# Side-chain swaps in an antibody Fv against an antitoxin VbhA domain-containing protein

Target, antitoxin VbhA domain-containing protein (unprefixed residues): MSRLVREWLLALGLYHLTTHEDRKEIDRIIEERYGMYCDDAIAQGLVSEEEFREIVEAVLRRRRKRKKVELVEIA

Starting Fv (heavy chain H:, light chain L:, each numbered sequentially): VH: QVQLVQSGSELKKPGASVKVSCKASGYSFTYGVMHWVRQAPGQGLEWMGWIEIYKGKPTYADDFKGRFVFSLDTSVSTAYLQISSLKAEDTAVYYCARIELKTLSLAYWGQGTLVTVSS VL: DIVMTQSPLSLPVTPGEPASISCKSSQSLLFESIGKSSLAWYLQKPGQSPQLLIYWDSNRASGVPDRFSGSGSGTDFTLKISRVEAEDVGVYYCKQNVGLPAFGQGTKLEIK

Predicted complex (target, then binder):
Amino acid sequence: MSRLVREWLLALGLYHLTTHEDRKEIDRIIEERYGMYCDDAIAQGLVSEEEFREIVEAVLRRRRKRKKVELVEIA
Amino acid sequence: QVQLVQSGSELKKPGASVKVSCKASGYSFTYGVMHWVRQAPGQGLEWMGWIEIYKGKPTYADDFKGRFVFSLDTSVSTAYLQISSLKAEDTAVYYCARIELKTLSLAYWGQGTLVTVSS
Amino acid sequence: DIVMTQSPLSLPVTPGEPASISCKSSQSLLFESIGKSSLAWYLQKPGQSPQLLIYWDSNRASGVPDRFSGSGSGTDFTLKISRVEAEDVGVYYCKQNVGLPAFGQGTKLEIK
């Protein structure tokens, strides 16, 4: 798991809103977009704050959607 | 561009309360962390704590657990520091500050708010 | 808890001469994945808010003259000014962002 992704989430006040799985997904999305380890992409300045926020929002939105589907299936 | 504009200086008596505001502009005030830093006259910078904007979750440094309260009004992109039961030793300049992700450092500072507590 | 220790606390200098400020952390600030330490330097000029000078141990912030340089890694860090100018007076702070933020005590640079 990326240490820079962790620090960026802490700096945005989002770390405690994400699960370990969410953070892995964030890492994976960055790595897919840039074809390299996520800390390297961040350190090279390839990931802007705006792009990072969008990725986190997308991951959190997908988790809320999955949670809603799971509740419907149980009921 | 990111700007942090703080409320004006305050002159208070011991036992009173004060509420310092820090209005953010040039940025979406949805996510992020607002830091608060104290500087007593002739002294160094003291980190007081921060507030996570999304959930309004504060974290306080040990010396600031008690009479110091961080809060937000996201409808006006503003963070607040409230100090209750003011003491003479609360006389200081209070800064709000924000991290820039690229530097992972406090790149944006308010101009500071002088709070003077005297009888 | 990470403790930041600066030395000296007071630094009188003659204009045109070099200056050096030391900062030590009680724990390593190194991010091994990128080979840099999460250590910043700030200058607070008289009557002003602090301003960022150096980030990630050695990178100059925008608009900072090249006479300022940061060096060091892990636990030992140095800020150098190659030729001190009158506008460089103020208090210099180191700060770390590993865990809870902590400032050094400050180093007051003054013209003697």

All structures and binding outcomes here came from computational prediction, and none was measured experimentally.

## H:V33->T + L:F31->Y

H:V33 only grazed target residues L10 to G13, while L:F31 lay against R3, L4 and E7. The variant was predicted to bind better and became the incumbent. H:T33 hydrogen-bonded to the A11 backbone, and L:Y31 kept the ring's packing while adding a hydrogen bond to E7. Either new hydroxyl may have helped by supplying a polar partner with little change in shape.

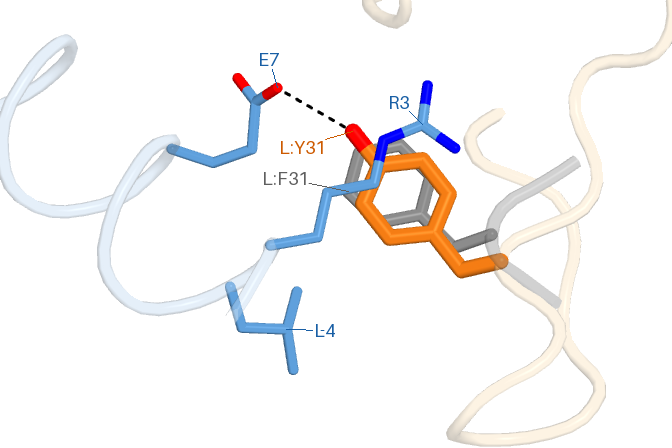
L:F31->Y beside R3, L4 and E7, with the old side chain gray, the new one orange and target residues blue. The close-ups each come from a single predicted structure, whose polar contacts are dashed; only those that persist from model to model count as bonds in the text.

## H:Y31->F + H:L101->F

H:Y31 rested on L14, R53 and E57 and hydrogen-bonded to E57. H:L101 contacted W8, L12 and E49, with its backbone bonded to W8. This pair was far less likely to bind, by the model. The Fv could not be placed reliably, leaving no contacts to explain the loss.

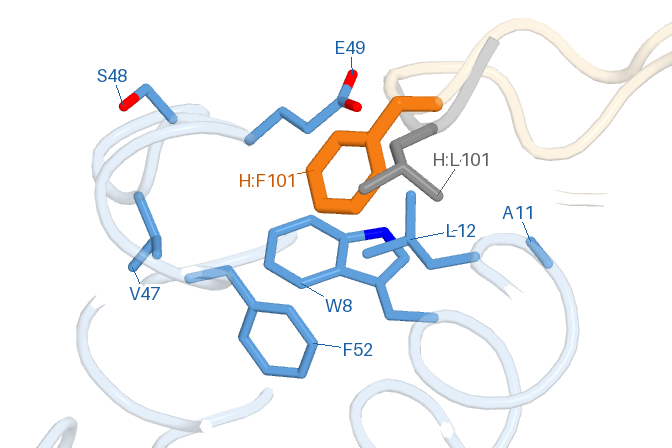
H:L101->F among W8, A11, L12, E49 and F52.

## H:K57->R + H:K102->Q

H:K57 brushed H16, and H:K102 had no lasting partner. The swaps were expected to enhance affinity and were carried forward. H:R57 packed against H16 and hydrogen-bonded to it, while H:Q102 lay on W8 and bonded to the V47 backbone. Guanidinium and amide groups combine flat surfaces with hydrogen bonding, which plausibly suited these sites better than lysine did.

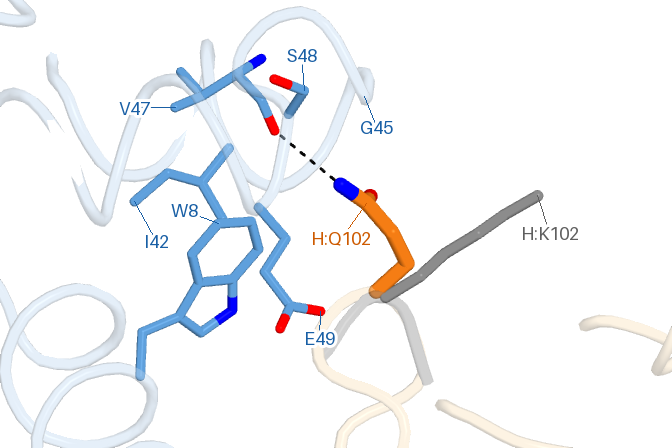
H:K102->Q near W8, V47, S48 and E49.

## H:T33->S + L:N97->M

H:T33 was hydrogen-bonded to the A11 backbone, and L:N97 lay at the fringe of E7. The change was computed to be unfavorable. Serine lost the A11 bonds despite retaining a hydroxyl, and methionine found no stable partner. Threonine's methyl group may have helped hold the residue in a bonding orientation.

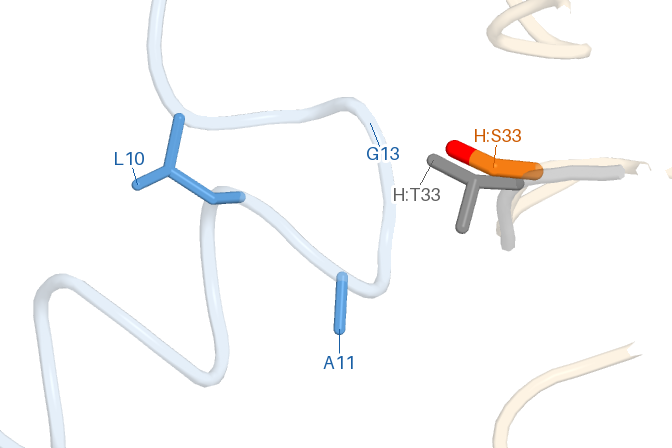
H:T33->S next to L10, A11 and G13.

## H:Y31->E + H:L101->T

The tyrosine lay on L14, R53 and E57, and the leucine on W8, L12 and E49. Replacing them was expected to reduce affinity sharply. The Fv moved to a different pose, with H:E31 forming a salt bridge to R33 near the like-charged E32, and H:T101 skimming target E31 and E32. An acid facing E57 and a smaller side chain at L12 may both have disfavored the original site.

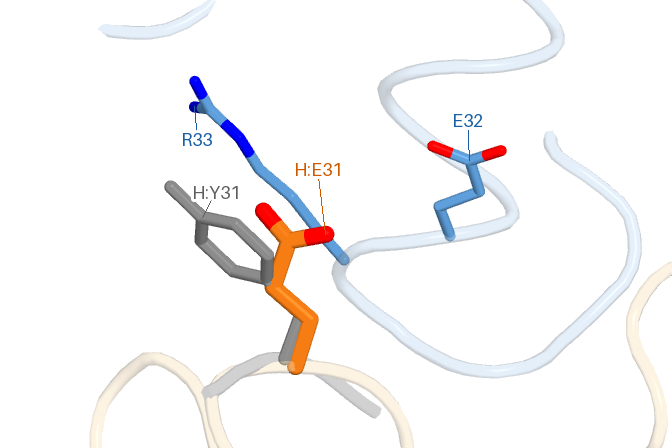
H:Y31->E near E32 and R33, with the old binder overlaid on the new pose.

## H:K55->G + L:S38->I

H:K55 leaned on L17, whereas L:S38 had no persistent target contact. The variant was predicted to improve binding and replaced the incumbent. Neither new residue engaged the target steadily, and L:S33 lost its hydrogen bond to D39. The contacts did not explain the gain, though an effect on loop shape was possible.

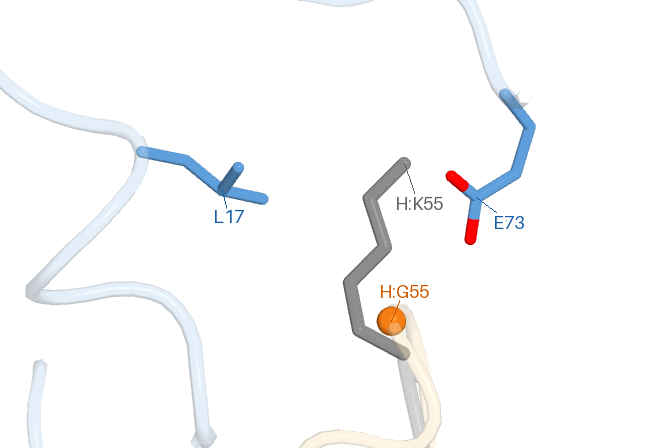
H:K55->G with L17 and E73.

## H:R57->I + L:S33->D

H:R57 packed against H16, and L:S33 lightly touched Y37, D39 and D40. Predicted binding was essentially unchanged, so the incumbent stayed. Isoleucine gave up H16, while aspartate packed against Y37 and hydrogen-bonded to it but sat close to the like-charged D39. These gains and losses may have cancelled.

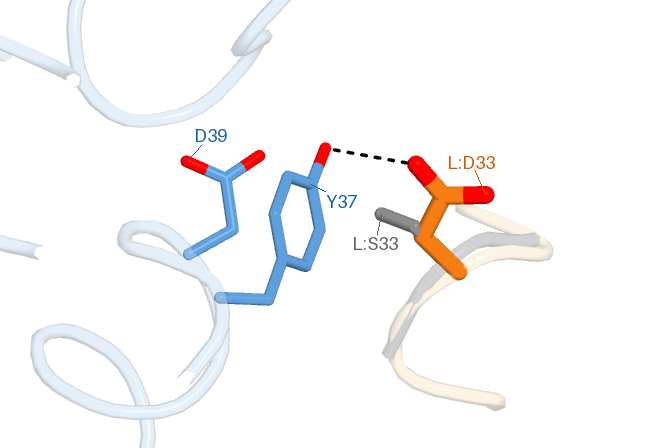
L:S33->D beside Y37 and D39.

## H:L106->F + L:S33->W

H:L106 made no regular target contact, and L:S33 only skirted Y37, D39 and D40. The model judged this variant more likely to bind, and it became the incumbent. L:W33 packed on Y37 and hydrogen-bonded to D40, while L:Y31 shifted from E7 to D39. An uncharged ring bearing a hydrogen-bond donor plausibly suited this aromatic, acidic patch, although H:F106, still out of contact, could have contributed indirectly.

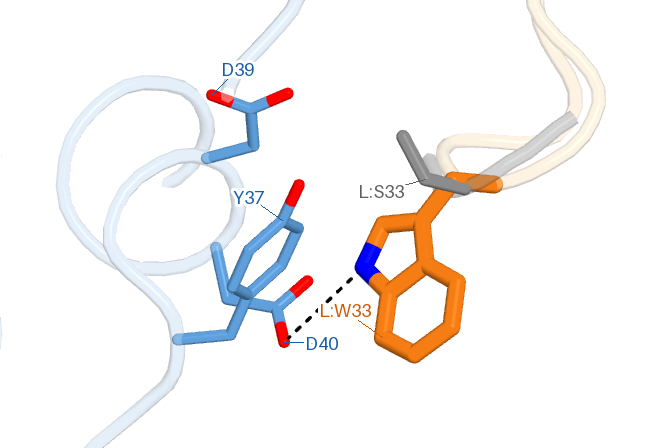
L:S33->W with Y37, D39 and D40.

## H:Y31->R + H:G32->S

H:Y31 covered L14 and hydrogen-bonded to E57, and H:G32 bonded to L12 backbone to backbone. The pair was predicted to impair binding. H:S32 preserved that bond, and H:R31 gained a salt bridge to E57 and a backbone bond to R53 but left L14. The charge pair may not have compensated for the lost ring packing.

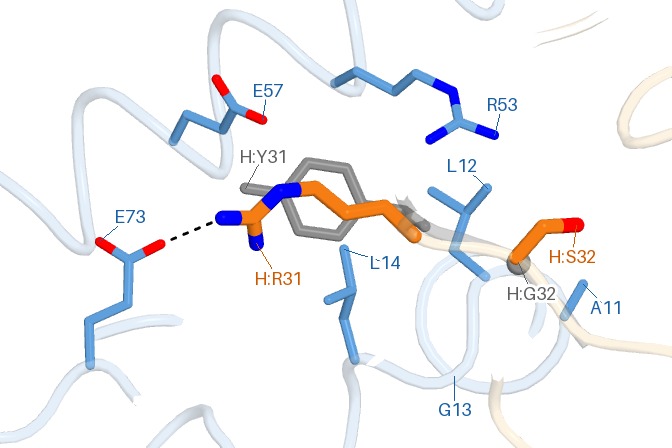
H:Y31->R + H:G32->S near L12, L14, R53 and E57.

## H:Y31->F + H:L101->F

These swaps recurred on the updated incumbent, where H:Y31 contacted L14 and E57, and H:L101 contacted W8, L12 and E49. The variant was predicted to bind worse. This time a pose was obtained, with H:F31 additionally reaching L12 and R53, and H:F101 reaching A11. However, phenylalanine could not hydrogen-bond to E57, and H:L104 lost W8, perhaps offsetting the broader packing.

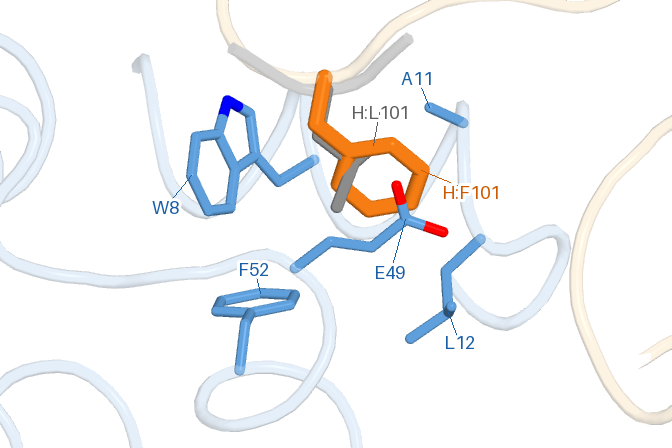
H:L101->F against W8, A11, L12 and E49.

## H:Y31->L + L:Y31->F

Both tyrosines combined packing with a hydrogen bond to an acid: H:Y31 at L14 and E57, and L:Y31 at R3, L4 and D39. Exchanging them was expected to reduce affinity. H:L31 lay on L14 and R53, and L:F31 on R3, L4 and E7. The bonds to E57 and D39 disappeared, suggesting that nonpolar packing alone served these sites less well.

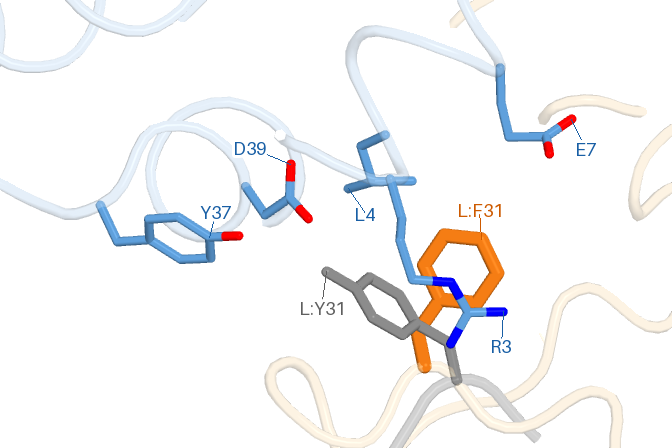
L:Y31->F among R3, L4, E7 and D39.

## H:E52->N + L:W33->D

H:E52 sat against G13 and hydrogen-bonded to H16, while L:W33 engaged Y37 and D40. The result was computed to be unfavorable. H:N52 bonded to the G13 backbone instead of H16, which also lost H:R57. L:D33 gave up both tryptophan contacts and lay near D39. The loss of H16, the missing ring and charge repulsion could each have mattered.

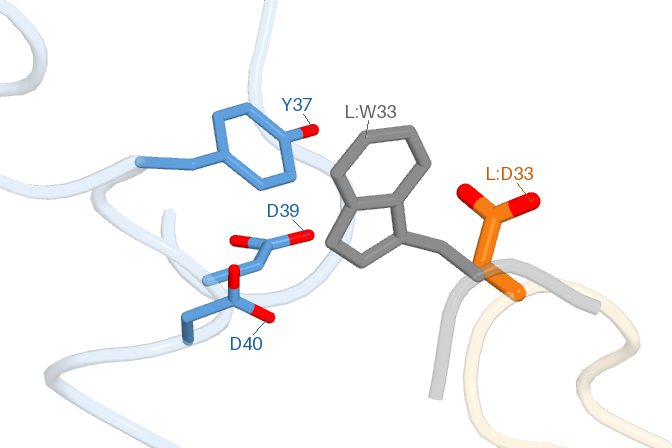
L:W33->D near Y37, D39 and D40.

## H:Y31->R + L:N97->H

H:Y31 spanned L14 and E57, and L:N97 was in marginal contact with E7. By the model, the variant was less likely to bind. L:H97 remained peripheral. H:R31 again formed a salt bridge with E57 and left L14, this time lying against the like-charged R53. Both arginine variants thus suggested that matching the charge of E57 was insufficient.

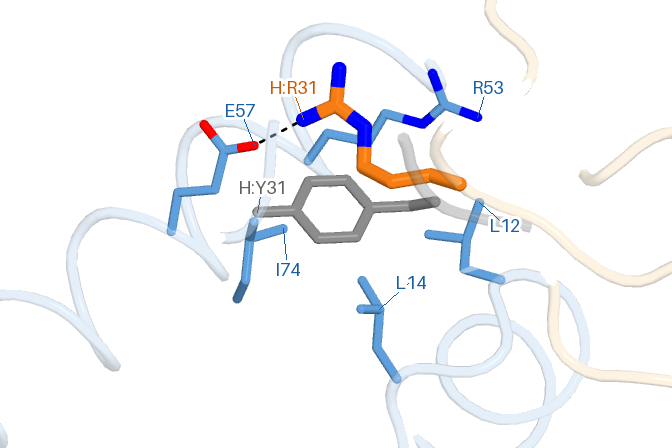
H:Y31->R beside L14, R53 and E57.

## H:Y31->F + H:G32->K

H:Y31 packed on L14 and bonded to E57, next to the backbone link between H:G32 and L12. These swaps were predicted to impair binding severely. H:F31 kept the packing without the hydrogen bond. H:K32 retained the L12 link and formed a salt bridge to E49, but approached R53, and H:T33 lost its backbone-to-backbone bond with A11. A long, charged side chain may have disturbed this close backbone fit.

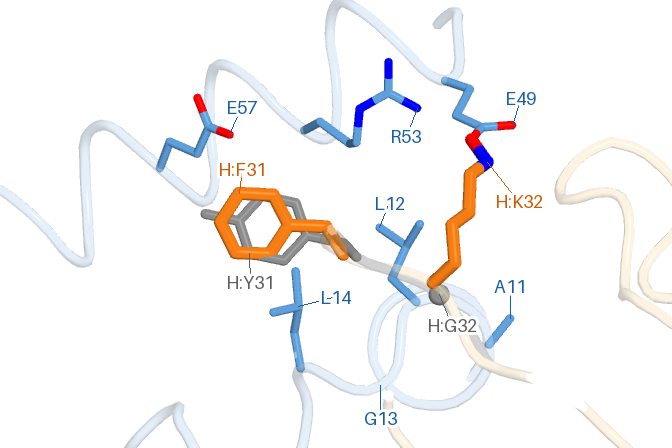
H:Y31->F + H:G32->K near A11, L12, L14, E49, R53 and E57.

## H:L104->Y + L:Y31->N

H:L104 rested on E7 and W8, while L:Y31 covered R3 and L4 and bonded to D39. The variant was predicted to bind much worse. H:Y104 traded W8 for A11, and L:N31 hydrogen-bonded to E7 but lost the ring's packing. The bonds from H:Y31 to E57 and L:W33 to D40 also vanished. Despite new contacts elsewhere, poorer packing on the target's first helix may have unsettled the wider interface.

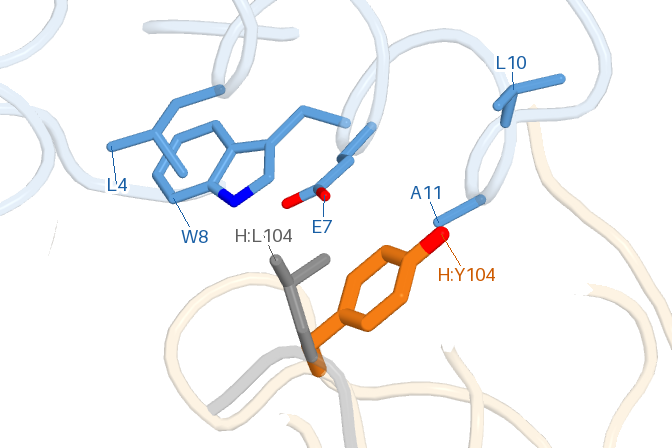
H:L104->Y with E7, W8 and A11.

## H:L101->S + L:W33->Y

H:L101 nestled against W8, L12 and E49, and L:W33 met Y37 and D40. The model computed the pair to be strongly unfavorable. L:Y33 preserved the Y37 packing and D40 bond. H:S101 stayed on W8 and gained a hydrogen bond to E49 but no longer reached L12, and H:L104 lost W8. Reduced hydrophobic contact was the likelier cause, although neither swap was tested alone.

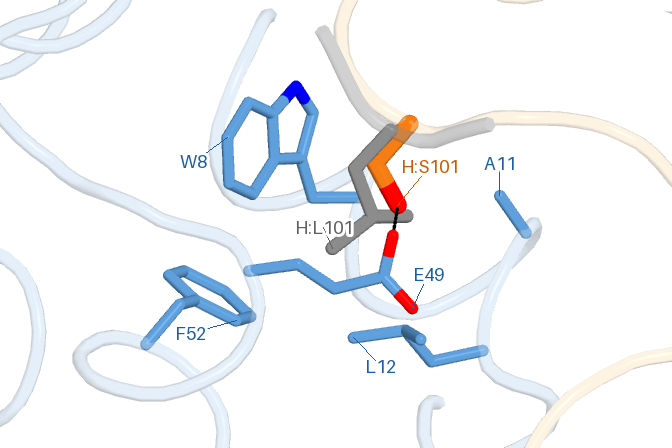
H:L101->S among W8, L12 and E49.

## H:T33->I + H:L101->I

H:T33 bonded to the A11 backbone, and H:L101 packed against W8, L12 and E49. The isoleucines were expected to reduce affinity. H:I101 reproduced leucine's contacts, whereas H:I33 lay on G13 without the A11 bonds. Contacts from H:I99 to A11, H:E52 to G13 and the H:Y31 bond to E57 were lost too. A bulkier, nonpolar residue at H:33 may have displaced its neighbors.

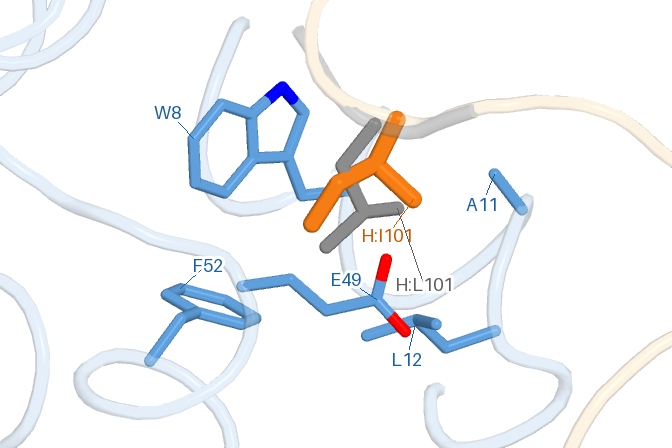
H:L101->I near W8, L12 and E49.

## H:E52->Y + H:L101->I

H:E52 contacted G13 and hydrogen-bonded to H16, while H:L101 lay on W8, L12 and E49. This variant was far less likely to bind, according to the model. H:Y52 packed on G13 and H16 without the hydrogen bond, H:R57 lost H16, and H:Y31 lost its bond to E57. The ring may have crowded the H16 site. H:I101 again kept leucine's contacts, but both isoleucine variants lost the E57 bond, so its branching could also have contributed.

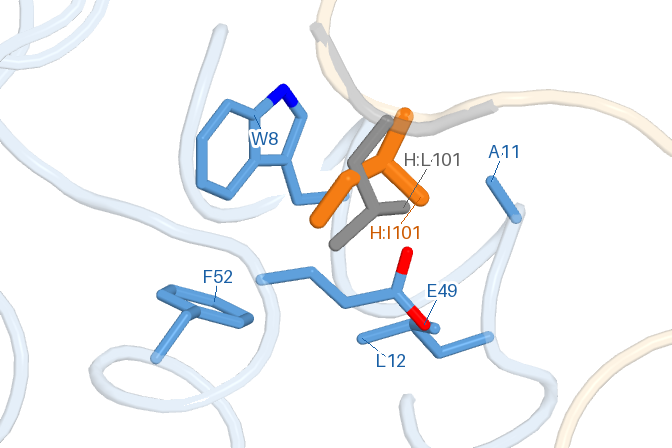
H:L101->I with W8, A11, L12 and E49.

## The final design and the target's preferences

The best design carried H:V33->T + H:K55->G + H:K57->R + H:K102->Q + H:L106->F + L:F31->Y + L:S33->W + L:S38->I. It was predicted to bind far better than the starting Fv, with a confidently modelled interface.

Final sequence: VH: QVQLVQSGSELKKPGASVKVSCKASGYSFTYGTMHWVRQAPGQGLEWMGWIEIYGGRPTYADDFKGRFVFSLDTSVSTAYLQISSLKAEDTAVYYCARIELQTLSFAYWGQGTLVTVSS VL: DIVMTQSPLSLPVTPGEPASISCKSSQSLLYEWIGKSILAWYLQKPGQSPQLLIYWDSNRASGVPDRFSGSGSGTDFTLKISRVEAEDVGVYYCKQNVGLPAFGQGTKLEIK

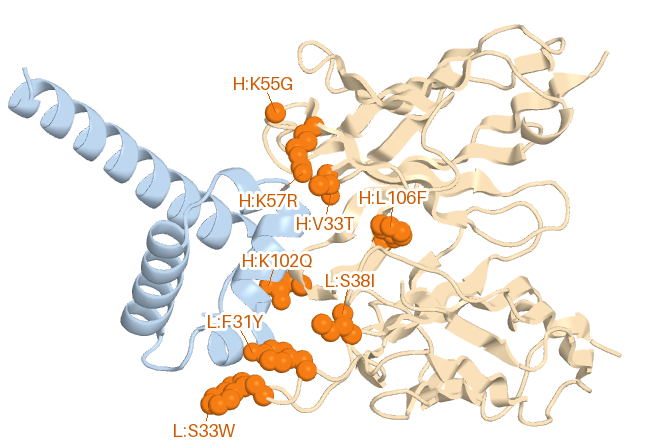
The whole final complex, with the target pale blue, the binder pale orange and side chains that differ from the start as orange spheres.

Because swaps always came in pairs, preferences at single positions remained inferences. The predictions favored a hydrophobic center, with leucines at H:101 and H:104 and isoleucine at H:99 covering W8, A11 and L12. Beside it, glycine at H:32 and threonine at H:33 hydrogen-bonded to the backbone of L12 and A11.

Around this center, the predictions favored aromatic residues that could also hydrogen-bond to acids: tyrosine at H:31 for L14 and E57, tyrosine at L:31 for R3, L4 and D39, and tryptophan at L:33 for Y37 and D40. Glutamate at H:52 and arginine at H:57 suited H16, and glutamine at H:102 suited W8 and the V47 backbone.

The modelled outcomes argued against shrinking or reshaping H:L101, enlarging H:G32, replacing either tyrosine at position 31, or exchanging L:W33 for an acid beside D39. New salt bridges to E57 or E49 did not rescue predicted binding when existing packing or backbone bonds were lost.